Swapping side chains on a minibinder against Cmr5

The target is Cmr5, a CRISPR type III-B/RAMP module-associated protein from Archaeoglobi, represented by this sequence: MRMFDKFGKACELLKDIPIAKEEKEGEKKEGEVTKSFLRKVYELLYEAEGKEDYILSVGYMVARKKSRHSVEFYKRLKNIVNSLSGDWDKVREDLRGMLEQVIKIGYIRAELGEDVCKKP

The starting design is a minibinder of 73 residues: MSSEEEIKEEFEIAKEIIKILADDPDQEKFKIKILDKLYKKLKKQMRSTDSEEEKKYFVDKFEEFMIAIVEDQ

Folding the sequences together gives this model.
Amino acid sequence: MRMFDKFGKACELLKDIPIAKEEKEGEKKEGEVTKSFLRKVYELLYEAEGKEDYILSVGYMVARKKSRHSVEFYKRLKNIVNSLSGDWDKVREDLRGMLEQVIKIGYIRAELGEDVCKKP
Amino acid sequence: MSSEEEIKEEFEIAKEIIKILADDPDQEKFKIKILDKLYKKLKKQMRSTDSEEEKKYFVDKFEEFMIAIVEDQ
Repeated sequence: MRMFDKFGKACELLKDIPIAKEEKEGEKKEGEVTKSFLRKVYELLYEAEGKEDYILSVGYMVARKKSRHSVEFYKRLKNIVNSLSGDWDKVREDLRGMLEQVIKIGYIRAELGEDVCKKP
Repeated sequence: MSSEEEIKEEFEIAKEIIKILADDPDQEKFKIKILDKLYKKLKKQMRSTDSEEEKKYFVDKFEEFMIAIVEDQ
């Protein structure tokens, strides 16, 4: 039985991708991956009807974001999604767990200035 | 004409339109309209097929379009 390394894959997904803090006064850095972007990626799991449907939805969001970092994130996410076996319910559950880690890692980086992926 | 060929042709036309609009910052809303229209059409086709090969093709074609949009700056 092969276990899906949720934390390891979450770290892989965010490697070398800057995470911008959400602007308190409405100022947004165009082209940056933000905490709200990561939360939206998580939310799309609930709307999707399959692997390809999910990947397409994230791609649409990336196309609107116009960020090279978000394109890199998309490519990594697509590879992870395509590497998961089983029906959509099983894949979605694995992705949910990984994306919960992604959101936490992103928050810790953006708000607290720490990178838990670099800790032993 | 297969649905894959229709999608391919539609994406090529959309890429040409986006290129024409890329030099005018006031055209951002038209670019978004084109993107939304293509996405909605592709999403509908994605959900109406049982072919895993077609689904992967649609993802790949949209990815090509997405990259073209992002790199056309």

The site is mostly helical. At its center, target residues I55, L56, G59, Y60, V62 and A63 form a largely nonpolar surface that extends to V71 and Y74. The target's acidic E49, E52 and D53 lie at one end, and its basic R64, K66 and K78 sit around the rim. The binder covers the site with its second and third helices. Every structure and binding outcome here comes from computation, and none has been measured. Each trial applies one or more swaps to the running best, which at first is the starting design.

The first trial pairs K55->Y in the third helix with Q73->N at the binder's tail. Introduced into the running best, they produce a large loss in predicted binding. Y55 rests against target E52 as the lysine did, and position 73 still only grazes target K66. Elsewhere, binder K43 loosens its hold on target D53, and binder R47 loses a hydrogen bond to the backbone of target E47. Removing a positive charge near the acidic patch may be the cause, though this trial cannot separate the swaps. Neither is kept.

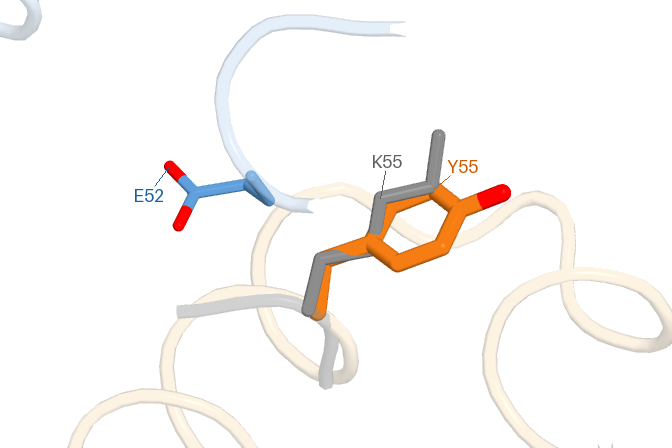
K55->Y beside target E52, with the old side chain in gray, the new one in orange and the target in blue. Here and below, any dashes link polar atoms that lie close in one sampled model; a bond that most other predictions lack is treated as absent in the text.

Next come K37->S in the second helix and I69->Y in the third. Per the model, the pair probably enhances recognition of the target. Position 37 has no lasting contact with the target in either form. I69 only brushed target A63 and K66, whereas the larger tyrosine lies against both. Better coverage of this edge is a plausible explanation, although a contribution from S37 cannot be excluded. Both swaps enter the running best.

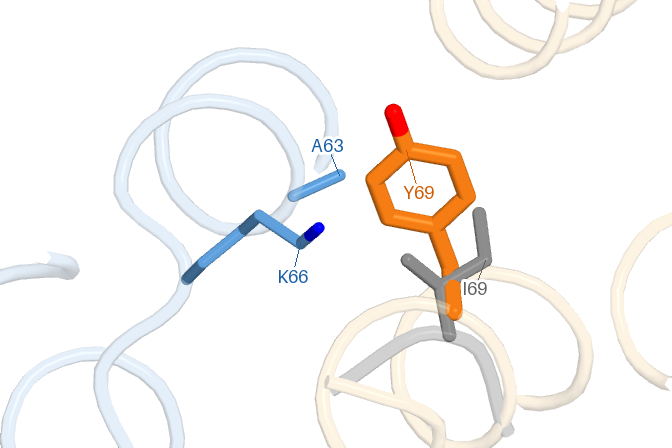
I69->Y with target A63 and K66.

Between the running best and a variant carrying R47->Q and E63->R, the better predicted binder is the running best, by far. Binder R47 formed salt bridges with target E49 and D53, while binder E63 paired with target K78 and hydrogen-bonded to target Y74. The variant cannot be placed reliably on the target, so its contacts are unknown. Losing a positive charge at the acidic end and adding one near target K78 could both spoil the charge match. The swaps are dropped.

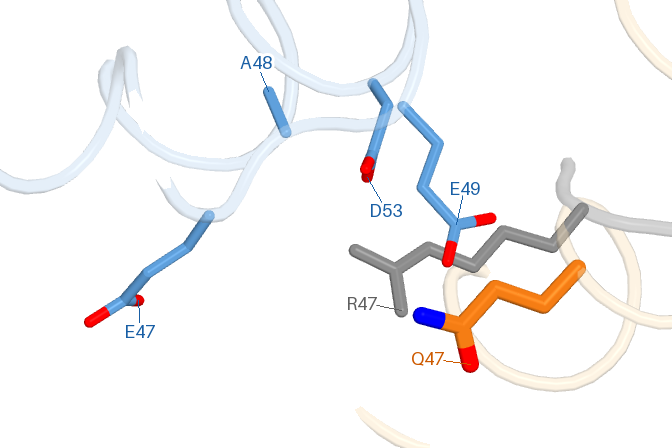
R47->Q with target E47, E49 and D53.

The next trial combines D36->P, K43->A, E63->Q and M66->I. Status of this set: predicted affinity greatly diminished versus the running best. P36 gives up a hydrogen bond to target Y60 and a salt bridge to target R64, and proline also tends to disrupt a helix. A43 is too short to keep the lysine's bonds to target D53 and S57. In the third helix, Q63 trades the salt bridge with target K78 for a hydrogen bond, and I66 no longer reaches target V62. With so much altered, no single swap can take the blame, and none is kept.

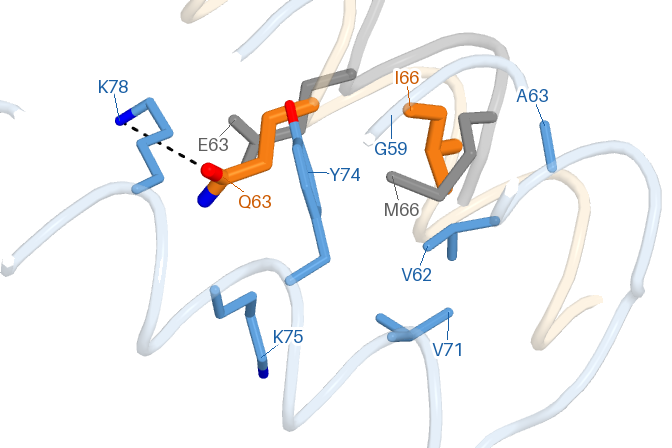
M66->I and E63->Q among target residues including V62, Y74 and K78.

Note that F11->V, in the binder's first helix, is expected to strengthen the complex. Neither side chain makes steady contact with the target, and the only interface change is the loss of the salt bridge between binder D36 and target R64. The contacts therefore do not explain the gain, which might arise from how the binder's own helices fit together. V11 is carried forward.

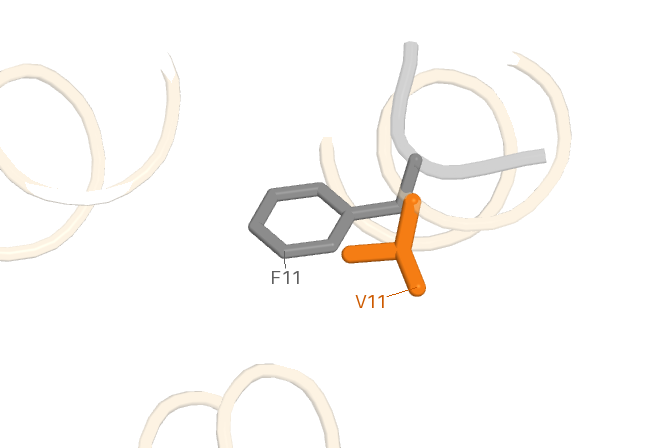
F11->V, with no target residue near enough to be drawn.

Now, when it comes to Y39->F in the second helix, predicted binding stays about where it was. Removing the hydroxyl removes a hydrogen bond to target S57, but the ring still lies across target L56, S57 and Y60. This suggests that the ring matters more than the hydroxyl. A hydrogen bond often adds little, because its partners must give up bonds to water to form it. The running best keeps Y39.

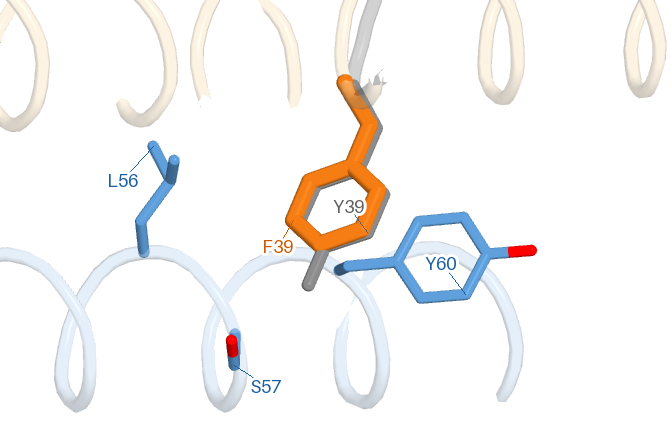
Y39->F against target L56, S57 and Y60.

Introduced together into the third helix of the running best, D60->E and F62->D produce a large loss in computed binding. Binder D60 formed a salt bridge with target K78, and binder F62 covered target L56, G59 and Y60. No dependable arrangement of the variant complex emerges. The swap at 60 preserves charge, so the likelier culprit is D62, which would put a charge on the nonpolar center in place of a broad ring. That remains an inference, and both swaps are discarded.

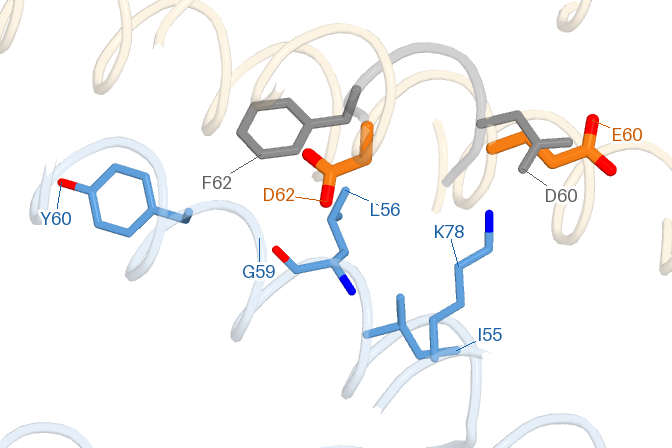
F62->D and D60->E, overlaid on the earlier design's pose, with target L56, G59, Y60 and K78.

Per the model, D36->E in the second helix probably leaves recognition of the target intact. The longer acid loses the hydrogen bond to target Y60 and only skims its ring, while binder K31 comes near the like-charged target K66. Neither change seems costly, which suggests that this hydrogen bond is dispensable. The running best is unchanged.

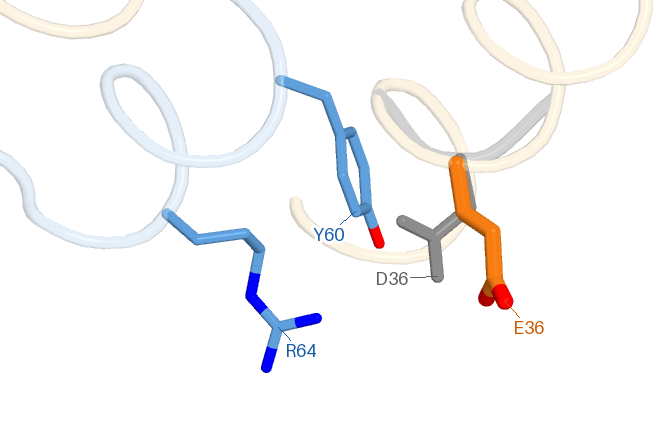
D36->E near target Y60 and R64.

Of the two, the running best and the V70->E variant, the better binder is predicted to be the running best. V70, late in the third helix, sits against target K66 and V71. Glutamate keeps those contacts and adds hydrogen bonds to the backbone of target K66 and S67, and binder D36 regains its salt bridge with target R64. The extra contacts do not account for the loss. Partly burying a charge may cost more than they return, and V70 stays.

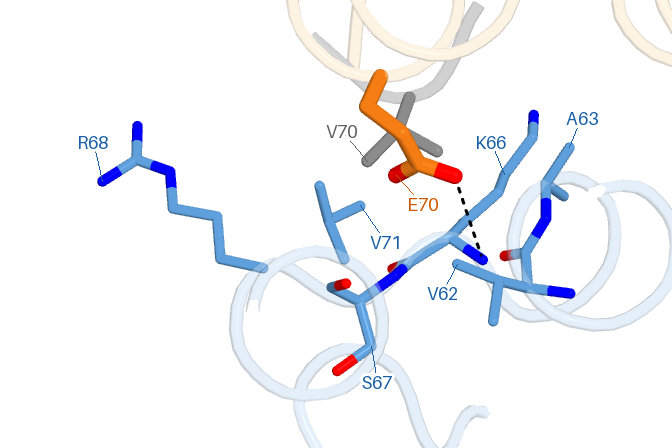
V70->E among target residues including K66, S67 and V71.

Status of E52->D with K56->R, both in the third helix: predicted affinity roughly retained from the running best. The binder's E52 lay near the target's own E52, and the shorter aspartate withdraws from that like-charge pairing. R56 leans on target E52 much as the lysine did, and binder M66 picks up contact with target V71. Any repulsion relieved may have been small. Neither swap is adopted.

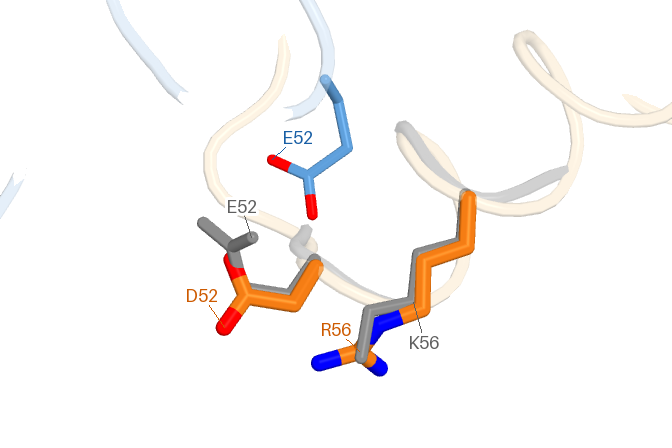
Binder swaps K56->R and E52->D beside target E52.

Note that K56->N is expected to leave the complex essentially unchanged. The short, neutral asparagine hardly reaches target E52, where the lysine made contact. Position 56 thus seems not to need a positive charge, despite its acidic neighbor. The running best keeps K56.

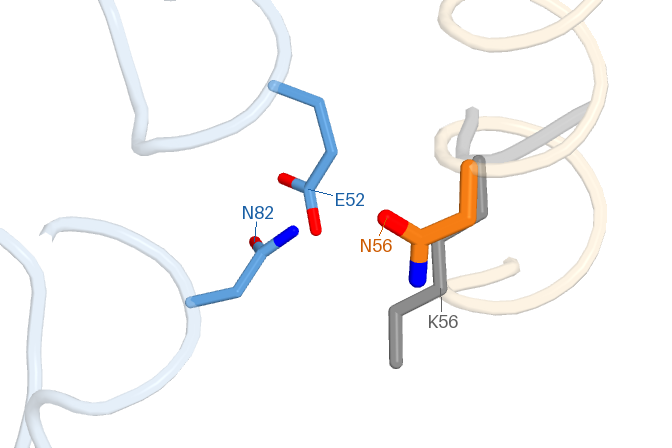
K56->N with target E52 and N82.

Now, when it comes to K55->Y on its own, predicted binding gets much worse. The tyrosine again contacts target E52, and binder K43 again loses its close fit and backbone hydrogen bond with target D53, this time along with its hydrogen bond to target S57. This swap alone is enough for a large loss, making it the likely cause in the first trial too. The missing charge or the bulky ring may shift how the neighboring helix sits on the acidic patch. K55 stays.

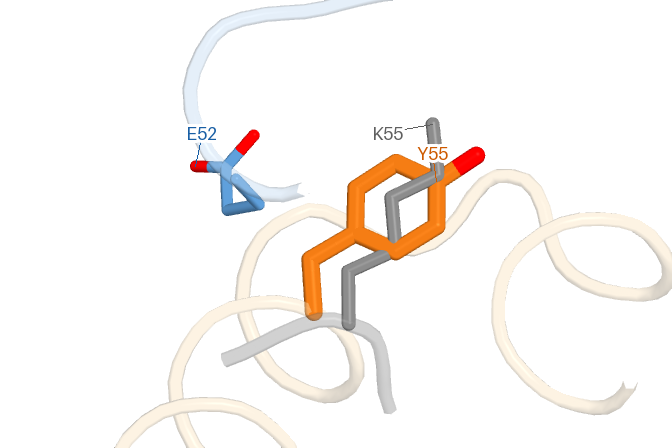
The single swap K55->Y beside target E52.

The next trial combines Y39->F, K43->Q and M46->I in the second helix with Q73->S at the tail. Introduced into the running best, they produce a gain in predicted binding. F39 keeps the ring's contacts. Q43 loses the salt bridge to target D53 and the hydrogen bond to target S57, but hydrogen-bonds to D53 and still touches target L56. I46 covers target E52, D53 and L56 as methionine did, and S73 stays against target K66. The contacts offer no clear reason for the gain. Since Y39->F was neutral alone, the benefit presumably involves the other swaps or their combination. All four are carried forward.

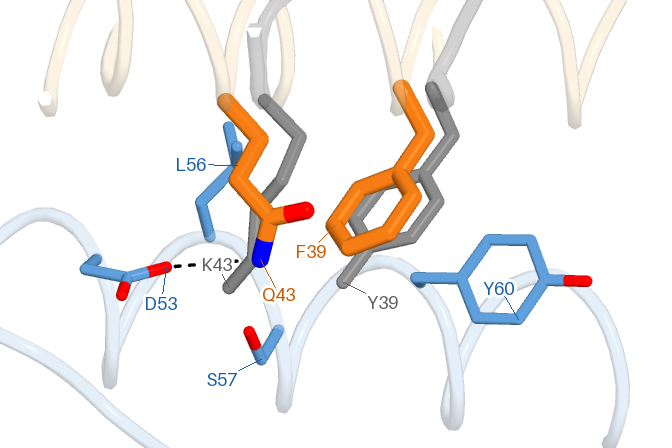
Y39->F and K43->Q with target D53, L56, S57 and Y60.

Per the model, F39->V together with I67->L probably impairs recognition of the target. V39 still reaches target Y60 but loses L56 and S57. In the third helix, L67 settles against target K75, while binder M66 slips off target G59. Losing the ring is the more plausible cause, consistent with tyrosine and phenylalanine serving about equally at 39, though the swaps are not tested separately. Neither is kept.

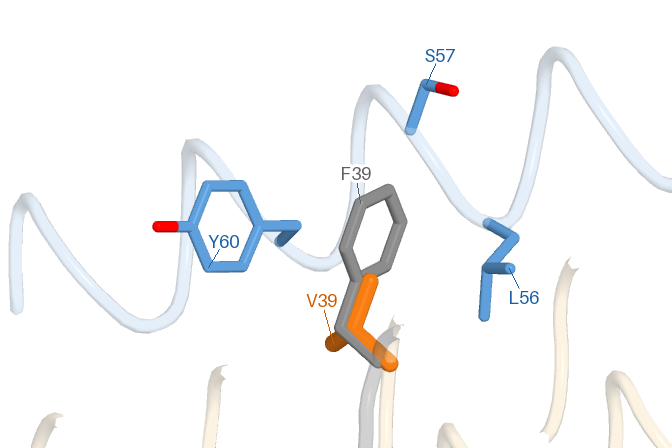
F39->V against target L56, S57 and Y60.

Between the running best and the variant with L35->G and K56->R, the better modelled binder is the running best. L35, in the second helix, nestled among target Y60, A63 and R64, and glycine retains only a faint touch on Y60. Position 56 remains at the fringe of target E52 and has tolerated earlier swaps. Suspicion therefore falls on glycine, which both removes a nonpolar side chain and tends to destabilize helices. The pair is set aside.

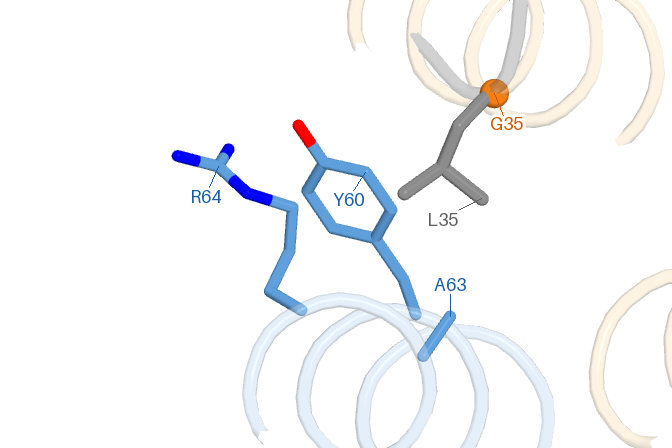
L35->G with target Y60, A63 and R64.

Status of L42->Y in the second helix: predicted affinity diminished versus the running best. Both side chains contact target L56, so the contacts do not explain the difference. The space may suit a compact leucine better than a long ring with a polar tip. L42 is retained.

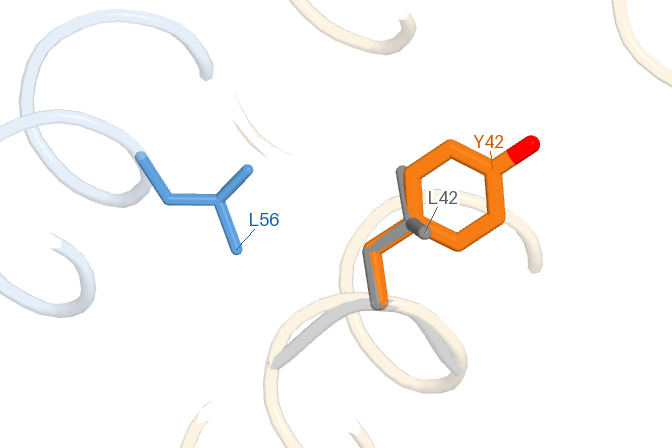
L42->Y beside target L56.

Note that I46->V, further along that helix, is expected to leave the complex about as stable as before. Valine, one carbon smaller, keeps contact with target E52 and D53 but loses L56. That contact appears expendable here, perhaps because binder F39, L42 and F62 also cover target L56. The running best keeps I46.

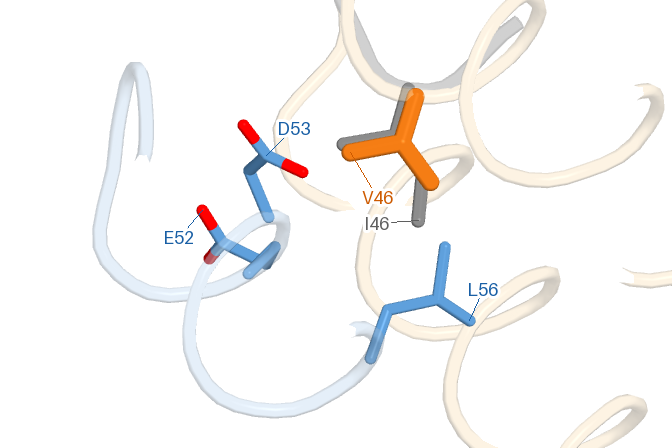
I46->V with target E52, D53 and L56.

The overall best design carries F11->V, K37->S, Y39->F, K43->Q, M46->I, I69->Y and Q73->S. It is predicted to bind far better than the starting design, and its interface is modelled with confidence. Its sequence is: MSSEEEIKEEVEIAKEIIKILADDPDQEKFKIKILDSLFKKLQKQIRSTDSEEEKKYFVDKFEEFMIAYVEDS

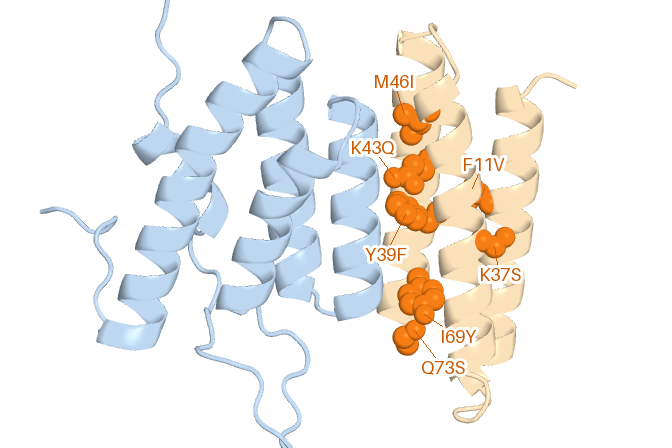
The whole final complex, with the target in pale blue, the binder in pale orange and the side chains that differ from the start as orange spheres.

Against this target, the predictions favor a binder that covers the nonpolar center with well-fitted side chains: leucine at 35 and 42, an aromatic ring at 39 and 62, and isoleucine or valine at 46. Binder M66, Y69 and V70 extend that surface toward target A63 and V71. Around it, they favor complementary charges, with binder K55 and R47 facing the acidic patch and binder D60 and E63 facing target K78. Several of these preferences rest on combined swaps and are less certain than those for L42, K55 and V70. Binder position 56 is tolerant, 36 accepts either acid, and 43 can be glutamine, at least alongside its companion swaps. Away from the interface, valine is favored over phenylalanine at 11.

The predictions disfavor tyrosine at binder positions 42 and 55 and glutamate at 70. More tentatively, they argue against an acid at 62, a small side chain at 39, glycine or proline in the second helix, and removing or reversing the charges at 47 and 63.